# Side-chain chemistry of a minibinder against an Agrococcus YbaB/EbfC protein

An exposed β-strand offers backbone hydrogen bonds that almost any partner strand could supply, so specific recognition also depends on the side chains around it. At this site on the YbaB/EbfC DNA-binding family protein from Agrococcus, those side chains are a mixture of small, charged and aromatic groups, which a 94-residue minibinder has to accommodate together.

Target sequence: MSKKTGEAATNKAQELVRAQLADAKTEAFVDDGMLFLTATIERDGEELAASHAYTLDSMRPEELATAARDVANRVLQQLQSRD

Starting binder sequence: RRVRLEDRIPLELLPPEYAEAIRAARADEIPLRARIGGAEVEVTLRIIRDPDGRRPTDVLFDIRASSGVSASDLARPFQRDRLRVAREFLEAAQ

Folding the sequences together gives this model.
Amino acid sequence: MSKKTGEAATNKAQELVRAQLADAKTEAFVDDGMLFLTATIERDGEELAASHAYTLDSMRPEELATAARDVANRVLQQLQSRD
Amino acid sequence: RRVRLEDRIPLELLPPEYAEAIRAARADEIPLRARIGGAEVEVTLRIIRDPDGRRPTDVLFDIRASSGVSASDLARPFQRDRLRVAREFLEAAQ
Repeated sequence: MSKKTGEAATNKAQELVRAQLADAKTEAFVDDGMLFLTATIERDGEELAASHAYTLDSMRPEELATAARDVANRVLQQLQSRD
Repeated sequence: RRVRLEDRIPLELLPPEYAEAIRAARADEIPLRARIGGAEVEVTLRIIRDPDGRRPTDVLFDIRASSGVSASDLARPFQRDRLRVAREFLEAAQ
């Protein structure tokens, strides 16, 4: 996996997560051909986080959007389940 | 301070023998206690299935810690060692 391709994927993944969760702290990195994506939000003294690993055999925008949506949705689900 | 981390791993990223054990599993949730990043945590493995056919597609680790760690302190060690952690859970479930 080229370093340049991995950097573009991580930047885009973080951008997509923040589009759904503007206040989320996001972390992304590429290792061994996979994207690792984590989003974190703090609410009422609790940190709620989700992470996911995806294969980046090709730079497919649809898979990147799915990864970002998945991570953001799981953080939102955690927020809702606190009630 | 409490932390809850959900980490999702597609089955194709697990060794084939462990992916097969998950496909044969009867329980959808497997609880375990573990140390991650120097913290004692409670982890539940959940099996995610295909909406169409009930076939397992992913595993989800629901990780909870009650003190002394941030989400980053859990996520980074877990992400680096994800295969070892998955193996430990599957061996504990057997």

All structures and binding outcomes described here are computed, not measured.

In the starting model, the binder's first strand pairs with target Glu47, Ala49 and Ser51 through the backbone of Arg2, Arg4, Glu6 and Arg8. Its second and third helices lie over the target sheet, reaching Phe29 and Phe36. Each variant carries substitutions in the binder and is compared with the parent sequence, the best design up to that point.

## 1. Arg2 to Glu, Pro10 to Ile and Arg82 to Ala

Predicted affinity after these substitutions stands below that of the parent sequence. In the parent, binder Arg2, Pro10 and Arg82 rest against target Glu46, His52 and Phe36, respectively. The variant cannot be placed reliably, so its contacts are unknown. A carboxylate at position 2 may repel target Glu46, and alanine probably cannot reach Phe36, but the individual effects are not separated.

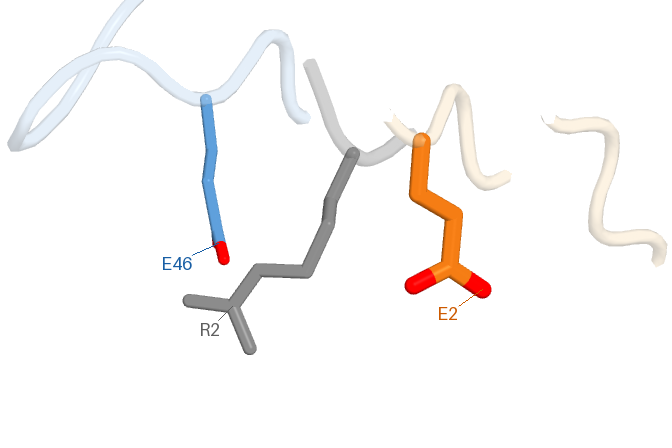
Binder Arg2 to Glu beside target Glu46, with the old side chain in gray, the new one in orange and the target in blue. In every panel, a dashed line is a polar contact in that particular model; some don't hold up in repeat predictions, and the text doesn't count them.

## 2. Arg8 to Phe

In the calculation, Arg8 to Phe seems to hurt binding severely. Binder Arg8 pairs with the backbone of target Ser51, leans on His52 and forms a salt bridge with Asp70, although it also lies near the like-charged Arg74. No dependable binding mode emerges for the variant. Phenylalanine would remove both the repulsion and the salt bridge, and the result suggests that a nonpolar ring suits these polar surroundings poorly.

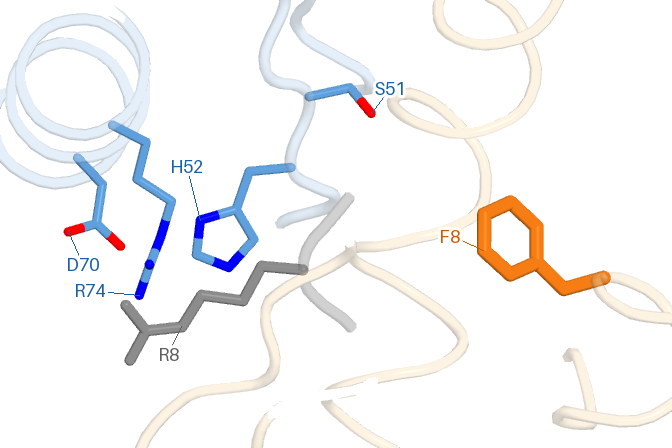
Arg8 to Phe, superposed on the parent's pose, with target Ser51, His52, Asp70 and Arg74.

## 3. Glu6 to Met, Ala71 to Phe and Gln79 to Leu

Introducing these substitutions is predicted to lower binding sharply. Binder Glu6 forms a salt bridge with target Arg74, binder Ala71 sits against target Thr40, and binder Gln79 meets target Phe29 and Phe36. The variant's position is uncertain. Methionine gives up a charge pair, and phenylalanine may crowd a space that held only a methyl group, though neither can be blamed individually.

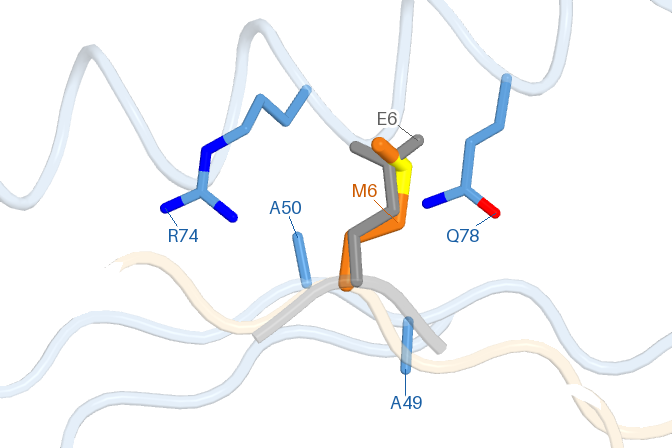
Glu6 to Met with target Ala49, Ala50, Arg74 and Gln78.

## 4. Arg8 to Ile

Arg8 to Ile appears to impair modelled binding greatly. As with phenylalanine, no well-defined complex results, and the new side chain cannot replace the salt bridge to target Asp70. Because aromatic and branched aliphatic residues fare similarly, lost polarity is a likelier explanation than any particular shape.

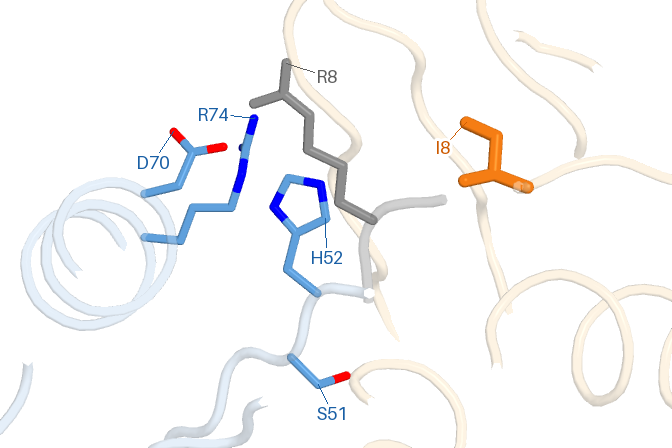
Arg8 to Ile, overlaid on the parent's pose, with target Ser51, His52, Asp70 and Arg74.

## 5. Val3 to Tyr, Pro10 to Leu and Gln79 to Leu

Computed affinity after these substitutions falls far below that of the parent sequence. Binder Val3 originally touches target Glu47, and binder Pro10 touches target His52. Leucine at position 79 is chemically a reasonable partner for target Phe29 and Phe36, yet the variant has no trustworthy placement. The contacts do not reveal which substitution is responsible.

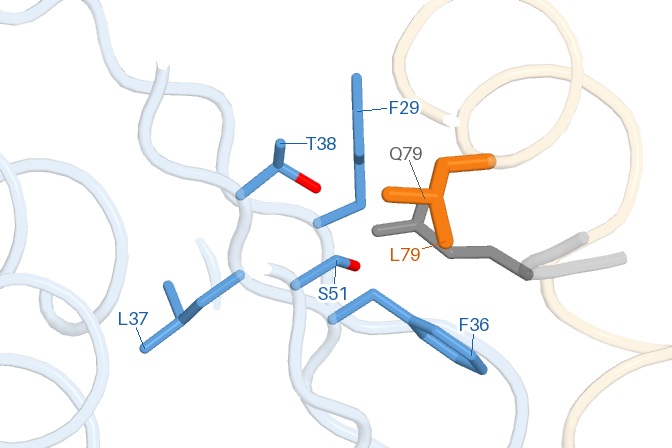
Gln79 to Leu with target Phe29, Phe36, Leu37, Thr38 and Ser51.

## 6. Leu5 to Asn

Leu5 to Asn seems to weaken predicted binding. Binder Leu5 covers target Ala49 and Ala50, whose small side chains leave room for a larger nonpolar neighbour. The variant's geometry is unresolved, but a shorter, polar amide would presumably cover this patch less well and cost more to remove from water.

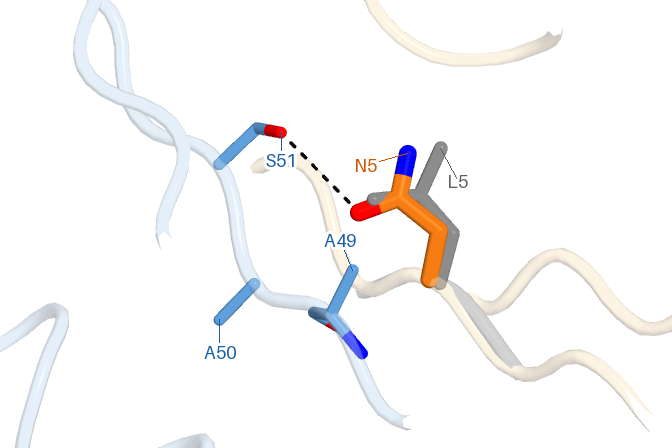
Leu5 to Asn with target Ala49, Ala50 and Ser51.

## 7. Gln79 to Arg

Introducing Gln79 to Arg is expected to raise binding, and this variant becomes the parent sequence. Whereas the glutamine lies against target Phe29 and Phe36, the arginine only grazes target Asp32. Elsewhere, binder Arg8 is no longer close to target Arg74, while hydrogen bonds from binder Asp7 to target Ser51 and from binder Ser72 to target Lys25 disappear. A better charge balance may contribute, but the contacts offer no clear explanation.

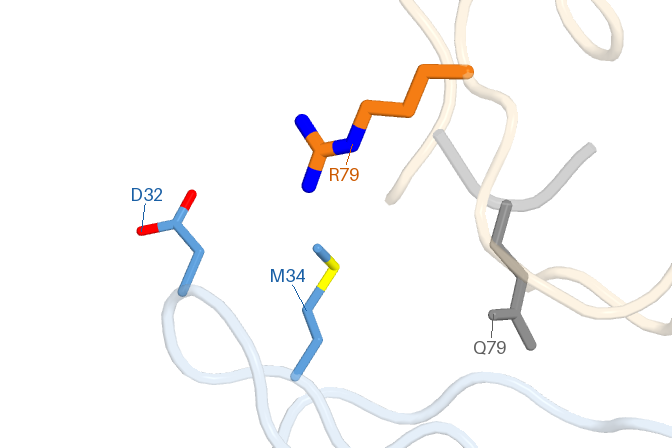
Gln79 to Arg, with the earlier binder superposed on the new pose, near target Asp32 and Met34.

## 8. Arg1 to His, Arg4 to His and Asp7 to Val

Together these substitutions appear to improve computed binding, and all are carried forward. In the parent, binder Arg1 forms salt bridges with target Glu42 and Glu47; His1 instead hydrogen-bonds to the backbone of target Gly45. Binder His4 keeps the strand pairing and the contact with target Gln78, to which it adds a hydrogen bond. Binder Val7, like the aspartate before it, only brushes target Ser51. The new bond to Gln78 and valine's preference for β-strands are both plausible contributors, but neither is tested alone.

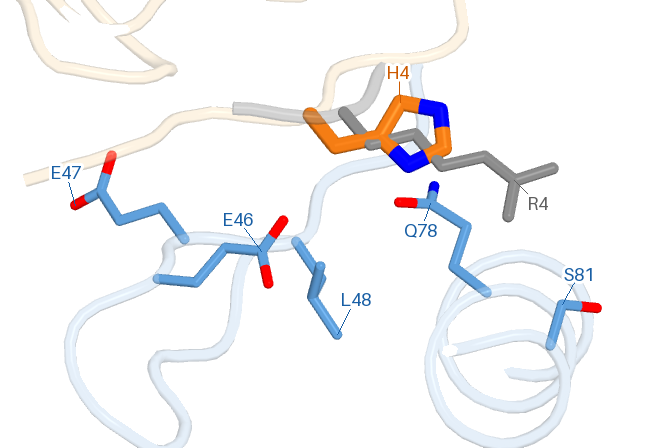
Arg4 to His with target Glu46, Glu47, Leu48, Gln78 and Ser81.

## 9. Arg79 to Gln

Predicted affinity after Arg79 to Gln is about level with that of the parent sequence, which keeps its arginine. Binder Arg79 by now rests on target Phe36. The restored glutamine contacts both Phe29 and Phe36, and binder Arg80 also reaches target Phe29. Either long polar side chain can evidently lie over these rings, so arginine's earlier advantage may depend on the surrounding sequence.

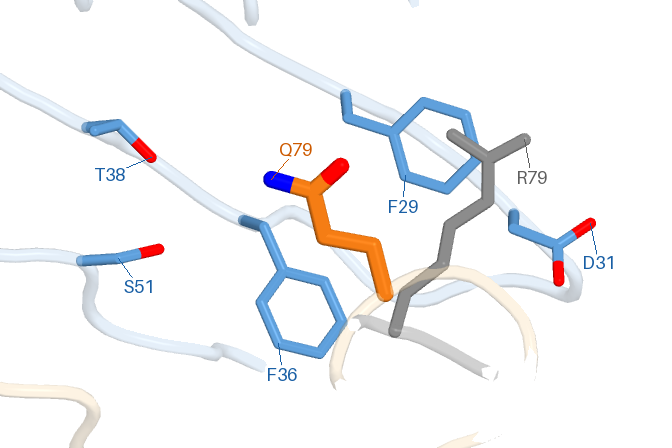
Arg79 to Gln with target Phe29, Asp31, Phe36, Thr38 and Ser51.

## 10. Leu5 to Glu

In the model, Leu5 to Glu seems to hurt binding. The glutamate keeps leucine's contact with target Ala49, loses Ala50 and hydrogen-bonds to Ser51, while binder Val7 and Phe78 gain contact with target Phe36. These additions do not compensate. Taken with the asparagine variant, this suggests that nonpolar coverage at position 5 is worth more than a hydrogen bond from a group that must shed water to form it.

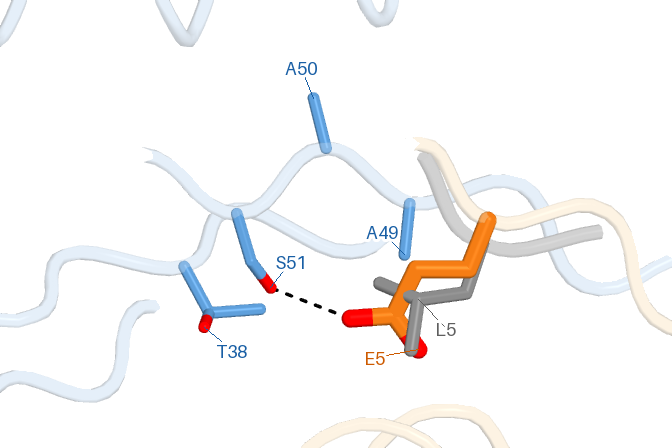
Leu5 to Glu with target Thr38, Ala49, Ala50 and Ser51.

## 11. Val3 to Lys, Val7 to Asn and Arg79 to Asn

Introducing these substitutions is predicted to lower binding greatly. In the parent, binder Val3 contacts target Glu47, binder Val7 skims target Ser51, and binder Arg79 covers target Phe36. Lysine could in principle pair with Glu47, but the variant yields no credible arrangement. Removing both valines may destabilize the pairing strand, and asparagine may be too short to reach the aromatic patch.

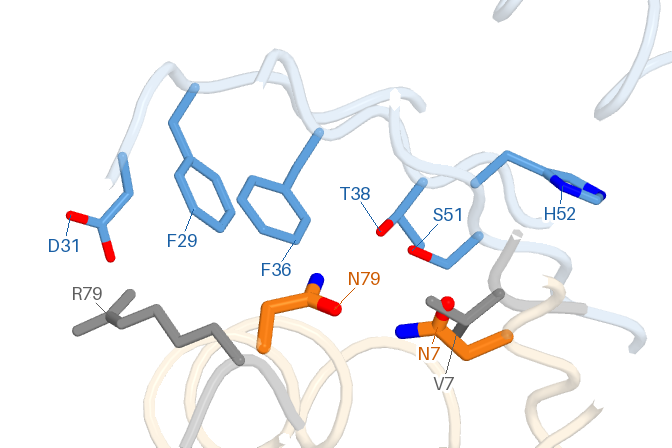
Arg79 to Asn and Val7 to Asn with target Phe29, Asp31, Phe36, Thr38, Ser51 and His52.

## 12. Val3 to Arg, His4 to Asn and Leu5 to Asp

This combination appears to impair predicted binding severely. It replaces consecutive binder residues that contact target Glu47, Gln78 and the Ala49–Ala50 patch, and the new contacts cannot be assigned. Aspartate at position 5 fits the earlier losses with polar residues there. Asparagine and aspartate are also poor strand formers, which may add to the penalty.

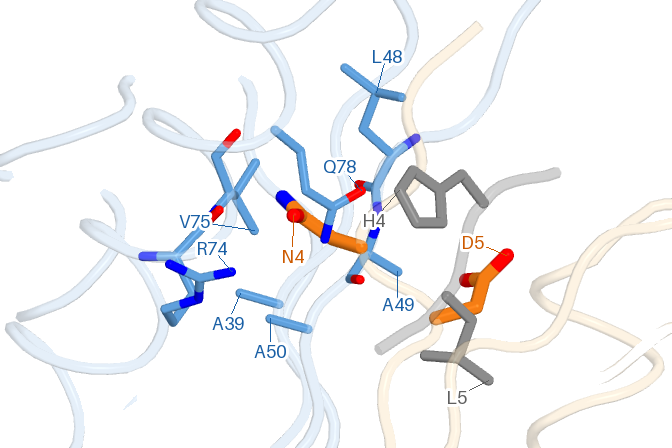
His4 to Asn and Leu5 to Asp, superposed on the parent's pose, with target Ala39, Leu48, Ala49, Ala50, Arg74, Val75 and Gln78.

## 13. Glu6 to Trp, Arg8 to Ser and Arg82 to His

Modelled affinity after these substitutions stands below that of the parent sequence. Backbone pairing survives at positions 6 and 8. Binder Trp6 lies against target Gln77 and Gln78 but forfeits the salt bridge to Arg74, and binder His4 loses its hydrogen bond to target Gln78. Binder His82 lacks the contact that Arg82 now makes with target Met34.

These losses may outweigh the gains at target His52, which hydrogen-bonds to binder Ser8 and touches binder Pro10. Arg8 no longer bridges to target Asp70 in this parent, so that salt bridge seems dispensable for a defined complex.

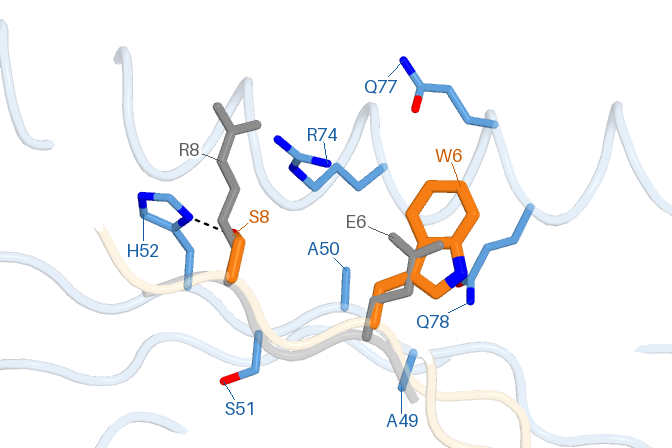
Glu6 to Trp and Arg8 to Ser with target Ala49, Ala50, Ser51, His52, Arg74, Gln77 and Gln78.

## 14. Arg2 to Glu, Val3 to Ile and Glu6 to Trp

These substitutions seem to weaken computed binding drastically. The parent places binder Arg2 against target Glu46, binder Val3 against target Glu47, and binder Glu6 against target Arg74. The variant settles into no reliable orientation. Isoleucine is a conservative replacement, so disrupted charge matching at positions 2 and 6 is a plausible cause, although an effect at position 3 cannot be excluded.

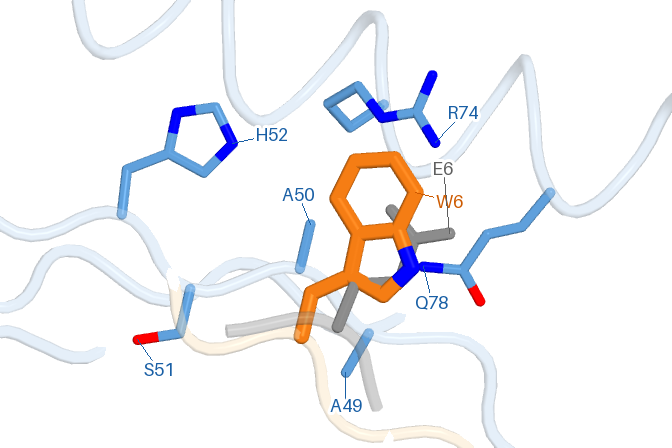
Glu6 to Trp, overlaid on the parent's pose, with target Ala49, Ala50, Ser51, His52, Arg74 and Gln78.

## 15. His1 to Ser, Val3 to Thr and His4 to Asp

Introducing these substitutions is expected to lower binding steeply. The original residues engage target Gly45, Glu47 and Gln78, and the variant's model is too uncertain to show what remains. Aspartate would bring negative charge near target Glu46 and Glu47, while threonine keeps valine's branching but is more polar. Their separate contributions are unknown.

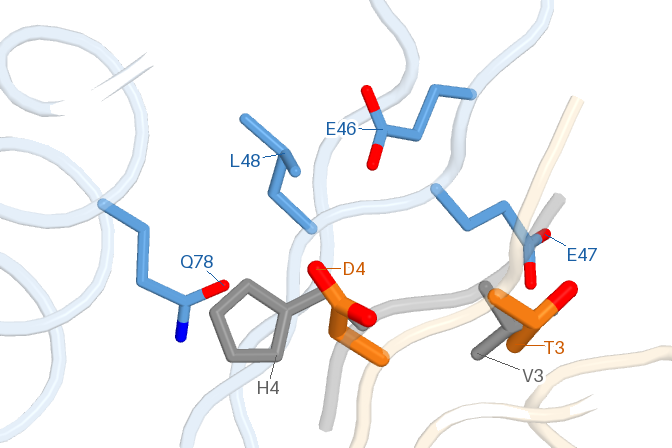
His4 to Asp and Val3 to Thr, superposed on the parent's pose, with target Glu46, Glu47, Leu48 and Gln78.

## 16. Glu20 to Ala

Glu20 to Ala appears to improve predicted binding, and it is retained. Position 20 lies in the binder's first helix, where neither residue makes a persistent contact with the target, so contacts do not explain the gain. Alanine's high helix propensity or the removal of a negative charge may act indirectly.

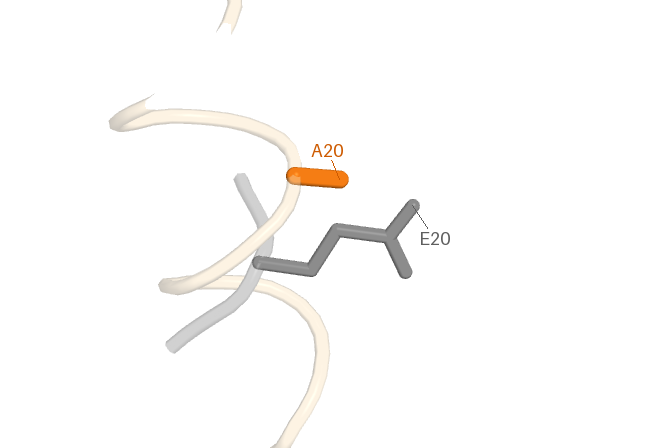
Glu20 to Ala, with no target residue near enough to be drawn.

## The resulting design and the requirements of the site

Variant 16 is the best design overall, with predicted binding far better than at the start. It carries Arg1 to His, Arg4 to His, Asp7 to Val, Glu20 to Ala and Gln79 to Arg, and its interface is modelled with confidence.

Final binder sequence: HRVHLEVRIPLELLPPEYAAAIRAARADEIPLRARIGGAEVEVTLRIIRDPDGRRPTDVLFDIRASSGVSASDLARPFRRDRLRVAREFLEAAQ

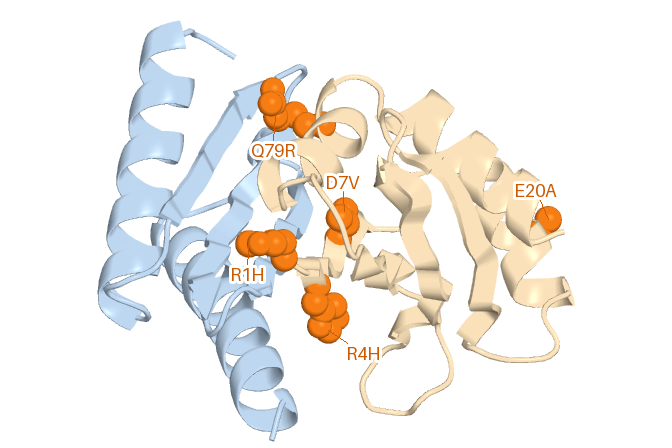
The final complex, with the target in pale blue, the binder in pale orange and side chains that differ from the start as orange spheres.

The predictions favor a binder strand whose positions 2, 4, 6 and 8 pair with the target backbone from Gly45 to Ala53. The clearest side-chain preferences, drawn from single substitutions, are nonpolar leucine at position 5 over target Ala49 and Ala50, and arginine rather than a hydrophobic residue at position 8 beside target His52. Combined substitutions give weaker support for binder Arg2 opposite target Glu46, binder His4 hydrogen-bonded to target Gln78, and binder Glu6 opposite target Arg74. Every variant that replaces binder Val3 fares much worse, though none changes it alone.

Beyond this pairing, the favored design covers target Phe29 and Phe36 with binder Phe78 and Arg79, with glutamine serving about equally well at position 79 in the later background. Binder Leu13 and Arg82 meet target Met34, binder Ile9 and Pro10 meet target Ala53, and binder Ala71 and Ser72 hydrogen-bond to target Glu47 and Glu27, respectively.

The predictions disfavor polar residues at position 5 and bulky hydrophobic ones at position 8. More tentatively, they disfavor acidic residues at positions 2 and 4, loss of the carboxylate at position 6, and poor strand formers along the paired edge.